# Designing a minibinder for a DUF1330 protein

The target is a DUF1330 domain-containing protein from Gammaproteobacteria.

Target sequence: MGFQRIMALHVHDELEYQAYRDAMLPILHFYGGDFGYDFAVSEVLNSKTNSQINRVFTIDFPSEELMNAFLVMSPICL

Starting binder: NSNSMKIKLGGFSGEFKTMEEMKEAAIEWAKKNPDKVKKVVGGVEDEELALAIFLFHLYFLWLLASQ

Co-folded model of the target and the binder:
Amino acid sequence: MGFQRIMALHVHDELEYQAYRDAMLPILHFYGGDFGYDFAVSEVLNSKTNSQINRVFTIDFPSEELMNAFLVMSPICL
Amino acid sequence: NSNSMKIKLGGFSGEFKTMEEMKEAAIEWAKKNPDKVKKVVGGVEDEELALAIFLFHLYFLWLLASQ
């Protein structure tokens, strides 16, 4: 078992989403991480925001230290 | 704006119709400005990794702008 970060976003263009994932992958690998699940959202039953989230994915790391190193160096936390 | 987005990061700036157009411009700019790329990504000595992180930042900004 490792450390998992759940990400949720609105995908406007599937090709742009794939390009984003392709850009992230080598950086994930440098920090010992990788992609986990990648879910299309069929229906949002409840939300605290008006965001139209339609995609949920995970990134997985073998340790909390590696996950934090990735998050600090990446725009995901910006 | 029918289909162009304004993107700005670390001295790189422009207006682009597609993510691929932005990527191509960013790579060309980064070749001429390696010191500025390193400033944005901070603490990364490997030039290939620094470029990868810089492009990843731009792609994230593109996704935000396209919402």
């Amino acid at each position: 078992m490792g450390f998992q970060r759940i990400m949720a976003l609105h995908v406007h263009d599937e090709l742009e989403y794939q390009a984003y994932r392709d850009a992230m992958l080598p950086i994930l690998h440098f920090y010992g991480g990788d992609f986990g699940y990648d879910f299309a959202v069929s229906e949002v039953l409840n939300s605290k925001t008006n965001s139209q989230i339609n995609r949920v994915f995970t990134i997985d790391f073998p340790s909390e230290e590696l996950m934090n190193a990735f998050l600090v160096m990446s725009p995901i936390c910006l | 704006n029918s289909n162009s987005m304004k993107i700005k990061l670390g001295g790189f700036s422009g207006e682009f119709k597609t993510m691929e157009e932005m990527k191509e411009a960013a790579i060309e700019w980064a070749k001429k400005n390696p010191d500025k790329v390193k400033k944005v990504v901070g603490g990364v000595e490997d030039e290939e990794l620094a470029l990868a992180i810089f492009l990843f930042h731009l792609y994230f900004l593109w996704l935000l702008a396209s919402q």

All structures and binding outcomes here are computed predictions, not measurements.

## 1. Positions 41 and 60

What happens if we change the binder's valine 41 to threonine and phenylalanine 60 to serine? The pair is predicted to be strongly advantageous and becomes the incumbent, our best design so far. Phe60 lay against target Tyr20 and Pro75, whereas serine only grazes Tyr20, and position 41 loses a faint contact with target Met73. Relief of crowding is possible, but neither substitution can be credited alone.

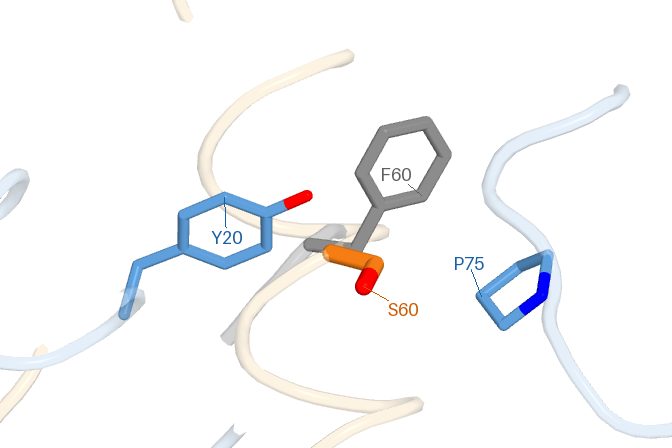
Phenylalanine 60 (gray) to serine (orange), with target Tyr20 and Pro75 (blue). These views use one predicted model apiece and draw its polar contacts as dashes; the text follows the consensus of the predictions, so the two can differ.

## 2. Position 56

How does the binder take phenylalanine 56 to methionine? This is predicted to be severely damaging. Methionine keeps target Met24, Ile27, Phe70 and Ser74 but loses Tyr20 and Met73, suggesting that a flexible chain fits this hydrophobic patch less well than the ring.

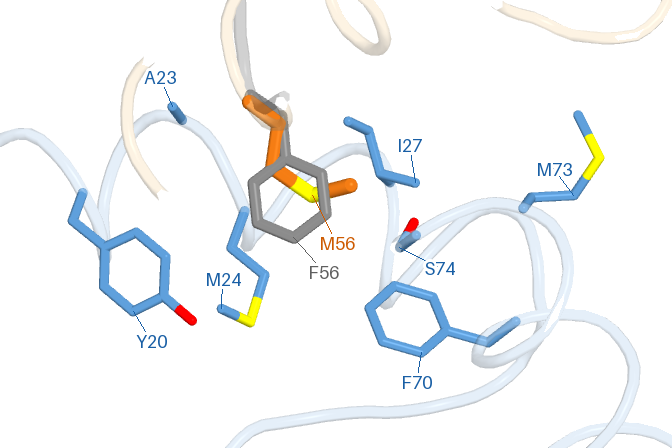
Phenylalanine 56 to methionine, among target Tyr20, Met24, Ile27 and Met73.

## 3. Position 19

What about methionine 19 to glutamine, in the binder's first helix? It is predicted to be tolerated, without gain, so methionine stays. Both residues rest against target Glu16. Glutamine adds a hydrogen bond to its backbone, which may only repay the cost of taking an amide out of water.

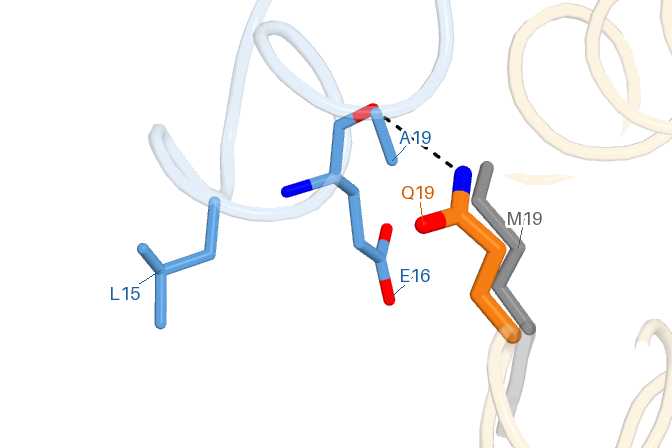
Methionine 19 to glutamine, near target Leu15, Glu16 and Ala19.

## 4. Positions 59 and 66

In the binder's third helix, what follows from tyrosine 59 to histidine with serine 66 to alanine? The variant is predicted to be very damaging. Tyr59 covered target Ala19, Tyr20 and Ala23, while Ser66 made a backbone hydrogen bond with target His12. The altered binder cannot be placed reliably, so the cause remains open.

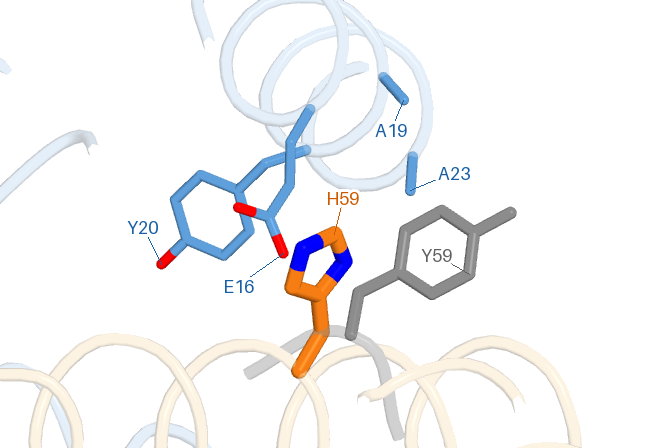
Tyrosine 59 to histidine, with target Ala19, Tyr20 and Ala23.

## 5. Positions 49 and 63

Does branching matter, as in leucine 49 to isoleucine and leucine 63 to isoleucine? Together they are predicted to be neutral, and the incumbent stands. Binder position 49 lets go of target Phe30, while position 63 keeps target Tyr20 and adds Leu9. These and neighboring gains and losses may cancel.

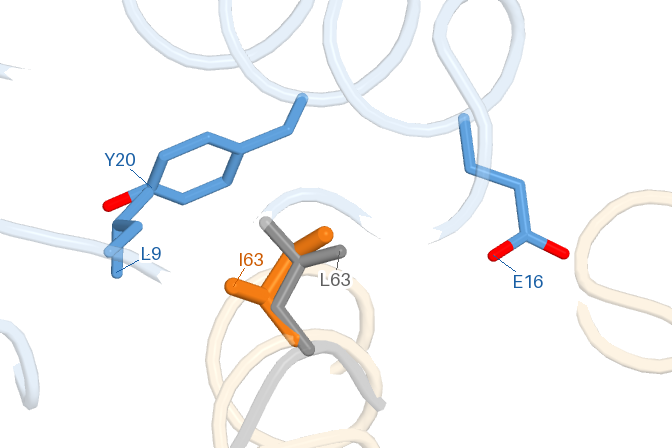
Leucine 63 to isoleucine, beside target Leu9, Glu16 and Tyr20.

## 6. Positions 59 and 67

What would you expect from tyrosine 59 to phenylalanine with glutamine 67 to tyrosine? The prediction is a heavily damaging change. Phe59 touches the same target residues as tyrosine did, and the binder's terminal residue trades target Leu9 for a hydrogen bond to Ser51. Either the missing hydroxyl or the bulkier terminus could be responsible.

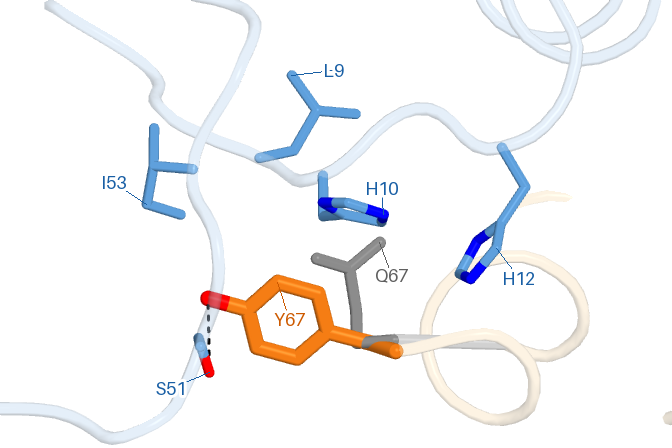
Glutamine 67 to tyrosine, near target Leu9, His10 and Ser51.

## 7. Positions 52, 63 and 67

How do alanine 52 to aspartate, leucine 63 to tyrosine and glutamine 67 to asparagine fare together? They are predicted to be severely damaging, and no dependable bound arrangement emerges. Previously, binder Ala52 brushed target Ile27, Leu63 met target Tyr20, and Gln67 met target Leu9 and His10. A charge beside a hydrophobic residue could be costly, but the three effects are inseparable.

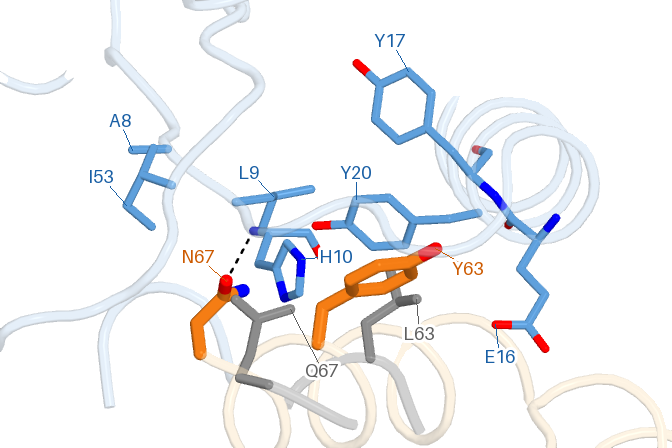
Leucine 63 to tyrosine and glutamine 67 to asparagine, with target Leu9, His10 and Tyr20.

## 8. Position 53

And the binder's isoleucine 53 to leucine? This substitution is predicted to be damaging. Isoleucine touches both target Ile27 and Met73, whereas leucine retains only Ile27. Since the two are isomers, shape probably makes the difference.

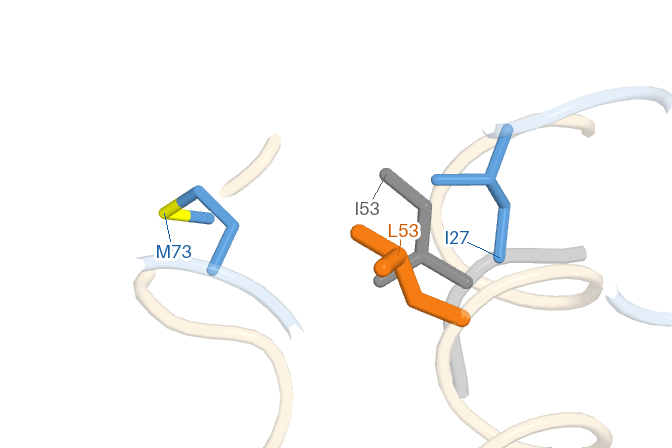
Binder isoleucine 53 to leucine, with target Ile27 and Met73.

## 9. Positions 19 and 52

What comes of methionine 19 to tyrosine plus alanine 52 to methionine? This pairing is predicted to be highly damaging. Binder Met19 leaned on target Glu16, and Ala52 sat just within reach of target Ile27. Extra bulk may interfere, although the variant's placement is too uncertain to show where.

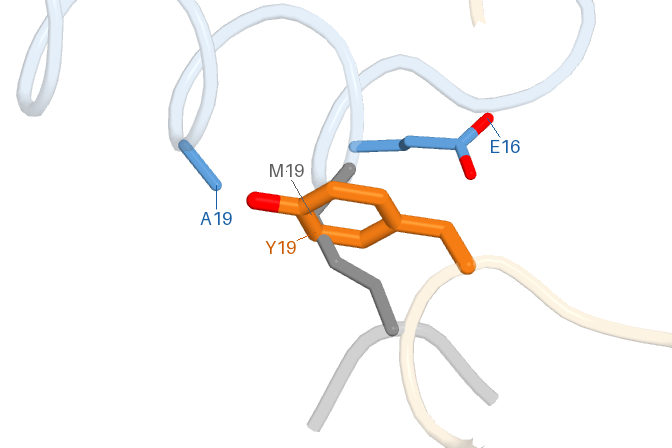
Methionine 19 to tyrosine, near target Glu16 and Ala19.

## 10. Position 49

What does leucine 49 to arginine do, early in the binder's third helix? It is predicted to be advantageous and joins the incumbent. Both side chains lie against target Phe30, so the contacts alone do not explain the gain. Arginine may keep a nonpolar contact through its long stem while presenting its charge to the ring or to water.

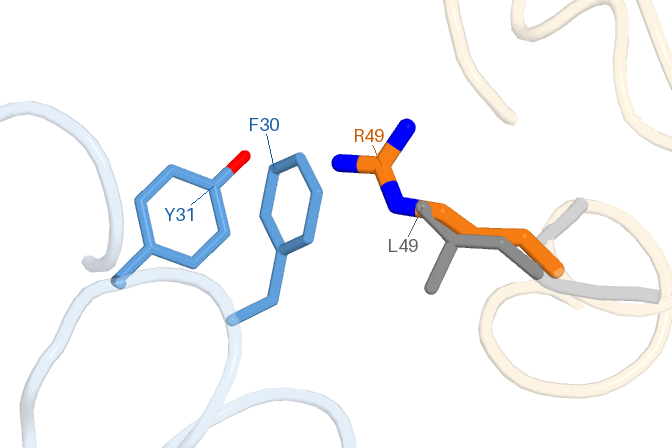
Leucine 49 to arginine, beside target Phe30 and Tyr31.

## 11. Positions 40, 56 and 57

Where do valine 40 to alanine, phenylalanine 56 to alanine and histidine 57 to asparagine take us? The combination is predicted to be advantageous, and all three are carried forward. Binder position 40 has no stable target contact before or after. Ala56 gives up most of the ring's contacts and sits against target Ala23 and Met24. Asn57 preserves the hydrogen bond to the target's Met73 backbone and adds one to Ser74.

Farther along, binder Leu63 gains target Leu9 and Tyr17. The smaller residues may let the helix settle differently, though no single substitution can claim the benefit.

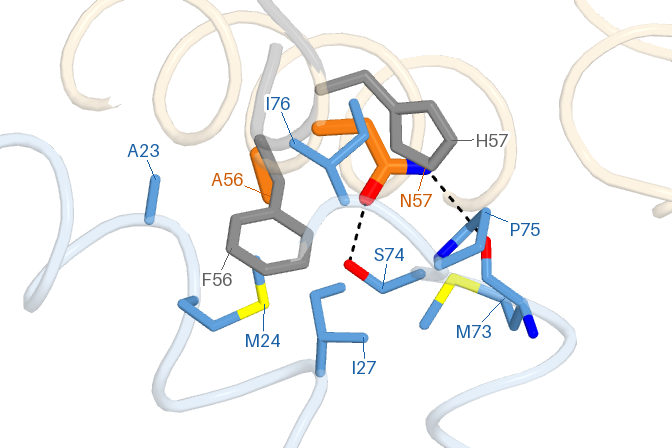
Phenylalanine 56 to alanine and histidine 57 to asparagine, with target Ala23, Met24, Met73 and Ser74.

## 12. Positions 56, 57 and 60

What if we combine alanine 56 to leucine, asparagine 57 to arginine and serine 60 to phenylalanine? The result is predicted to be strongly damaging. Leu56 adds target Tyr20 and Ile27, and Phe60 exchanges target Ile76 for Tyr20 and Cys77. Arg57 bonds to the target backbone at Val72 and Met73 but loses Ser74. The binder shifts, and its Leu63 leaves target Tyr17 and Leu78, suggesting that bulk in the middle of the helix disturbs the fit farther along.

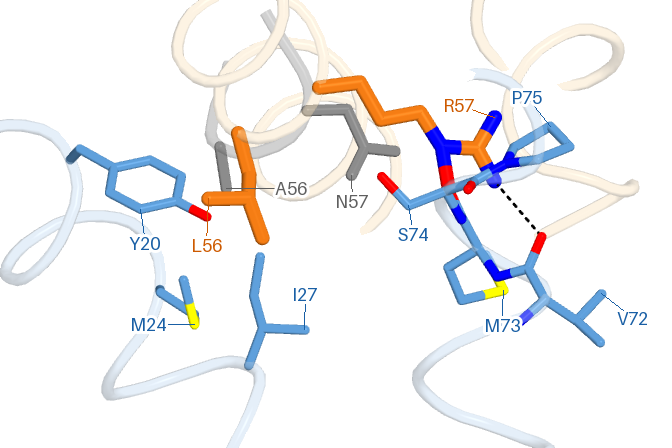
Asparagine 57 to arginine and alanine 56 to leucine, among target Tyr20, Ile27, Val72 and Met73.

## 13. Position 52

How does alanine 52 to arginine fare? It is predicted to be damaging. Either residue only skims target Ile27, so the local contacts offer little explanation. Elsewhere, binder Leu63 loses target Leu78, while binder Ser60 and Gln67 gain contacts.

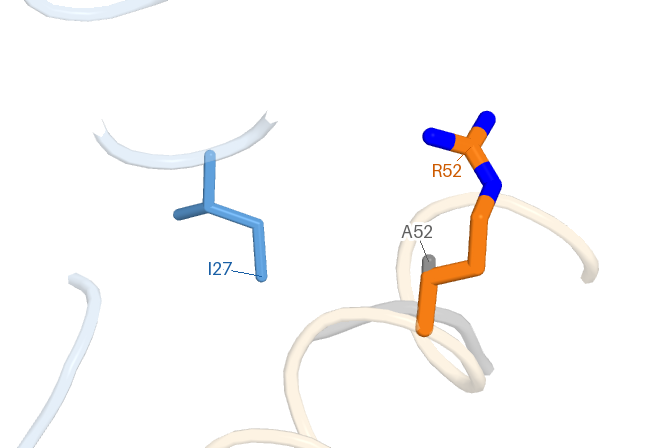
Alanine 52 to arginine, near target Ile27.

## 14. Position 9

What about leucine 9 to phenylalanine, in the binder's first strand? The predicted effect is damaging. Leucine's glancing contact with target Ile76 disappears, as does the contact between binder Leu63 and target Leu78. The ring finds no lasting target partner and may instead disturb the binder's own packing.

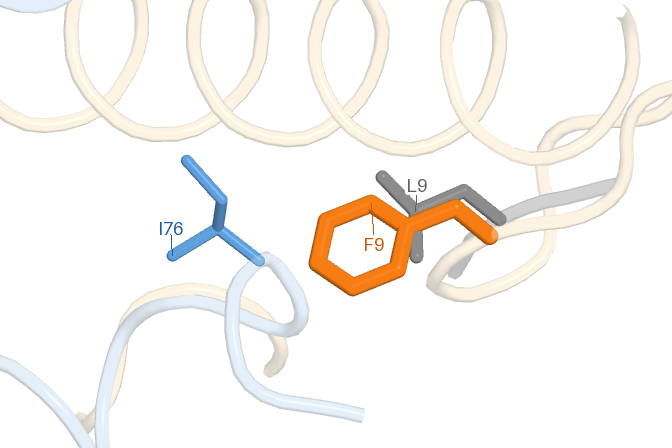
Binder leucine 9 to phenylalanine, with target Ile76.

## 15. Position 67

Does glutamine 67 to serine matter at the binder's terminus? It is predicted to be tolerated but no better, so glutamine remains. Both residues touch target Leu9 and hydrogen-bond to the backbone of His10, suggesting that a short polar side chain suffices.

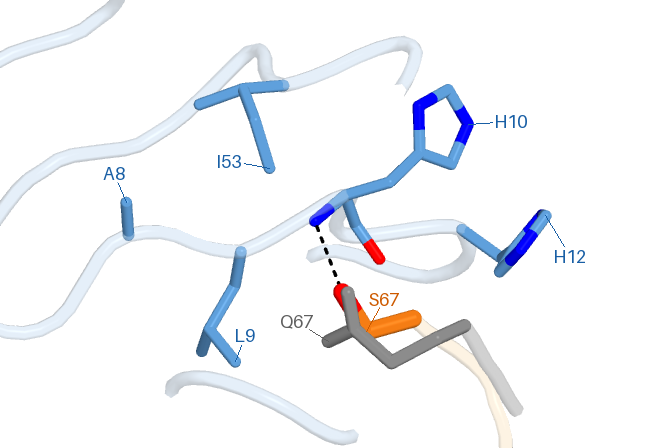
Glutamine 67 to serine, near target Leu9, His10 and His12.

## 16. Position 63

What is the effect of leucine 63 to methionine? This variant is predicted to be damaging. Methionine retains target Leu9, Tyr17 and Tyr20 but loses Leu78, a loss that was tolerated in the previous variant. The wider changes may matter more: binder Asn57 loses its hydrogen bond to target Ser74, and binder Ser60 parts from target Ile76.

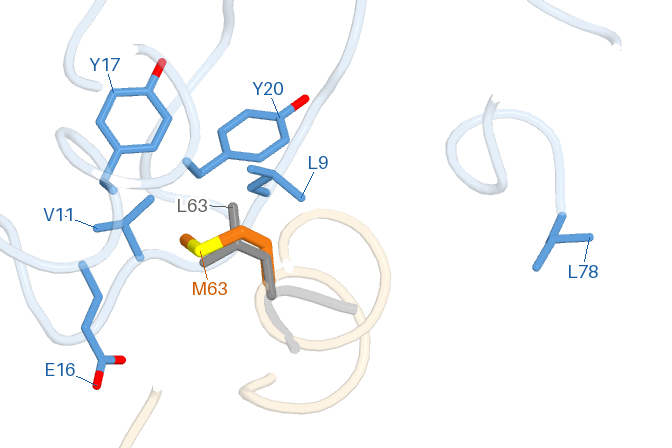
Leucine 63 to methionine, among target Leu9, Tyr17, Tyr20 and Leu78.

## What does this target want from a binder?

The best design is variant 11, predicted to be far better than the start. It carries Ala40, Thr41, Arg49, Ala56, Asn57 and Ser60.

Final binder: NSNSMKIKLGGFSGEFKTMEEMKEAAIEWAKKNPDKVKKATGGVEDEERALAIFLANLYSLWLLASQ

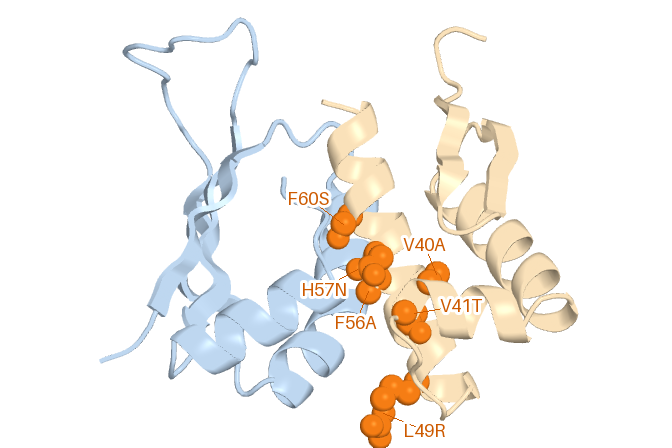
The final complex, with the target pale blue, the binder pale orange and side chains that differ from the start as orange spheres.

The predictions favor an interface carried by the binder's third helix. Its nonpolar contacts come from Ile53 against target Ile27 and Met73, Tyr59 across target Ala19, Tyr20 and Ala23, and a branched Leu63 among target Leu9, Tyr17, Tyr20 and Leu78. Arginine is preferred to leucine at binder position 49, beside target Phe30.

In the middle of that helix, the predictions favor compact residues, although these arrived alongside other substitutions: Ala56, Ser60, and an Asn57 that hydrogen-bonds to target Met73 and Ser74. Around the edge, binder Met19 and Trp62 engage target Glu16, while Ser66 and a polar residue at 67 meet the target loop at His12 and His10. Trp62 was never varied, so its importance is untested.

The predictions argue against methionine at binder positions 56 or 63, leucine at 53, arginine at 52 and phenylalanine at 9. They also disfavor enlarging 56, 57 and 60 together, and both combinations that replace Tyr59. Overall, they appear to reward the fit of the whole helix more than extra contacts at any one position.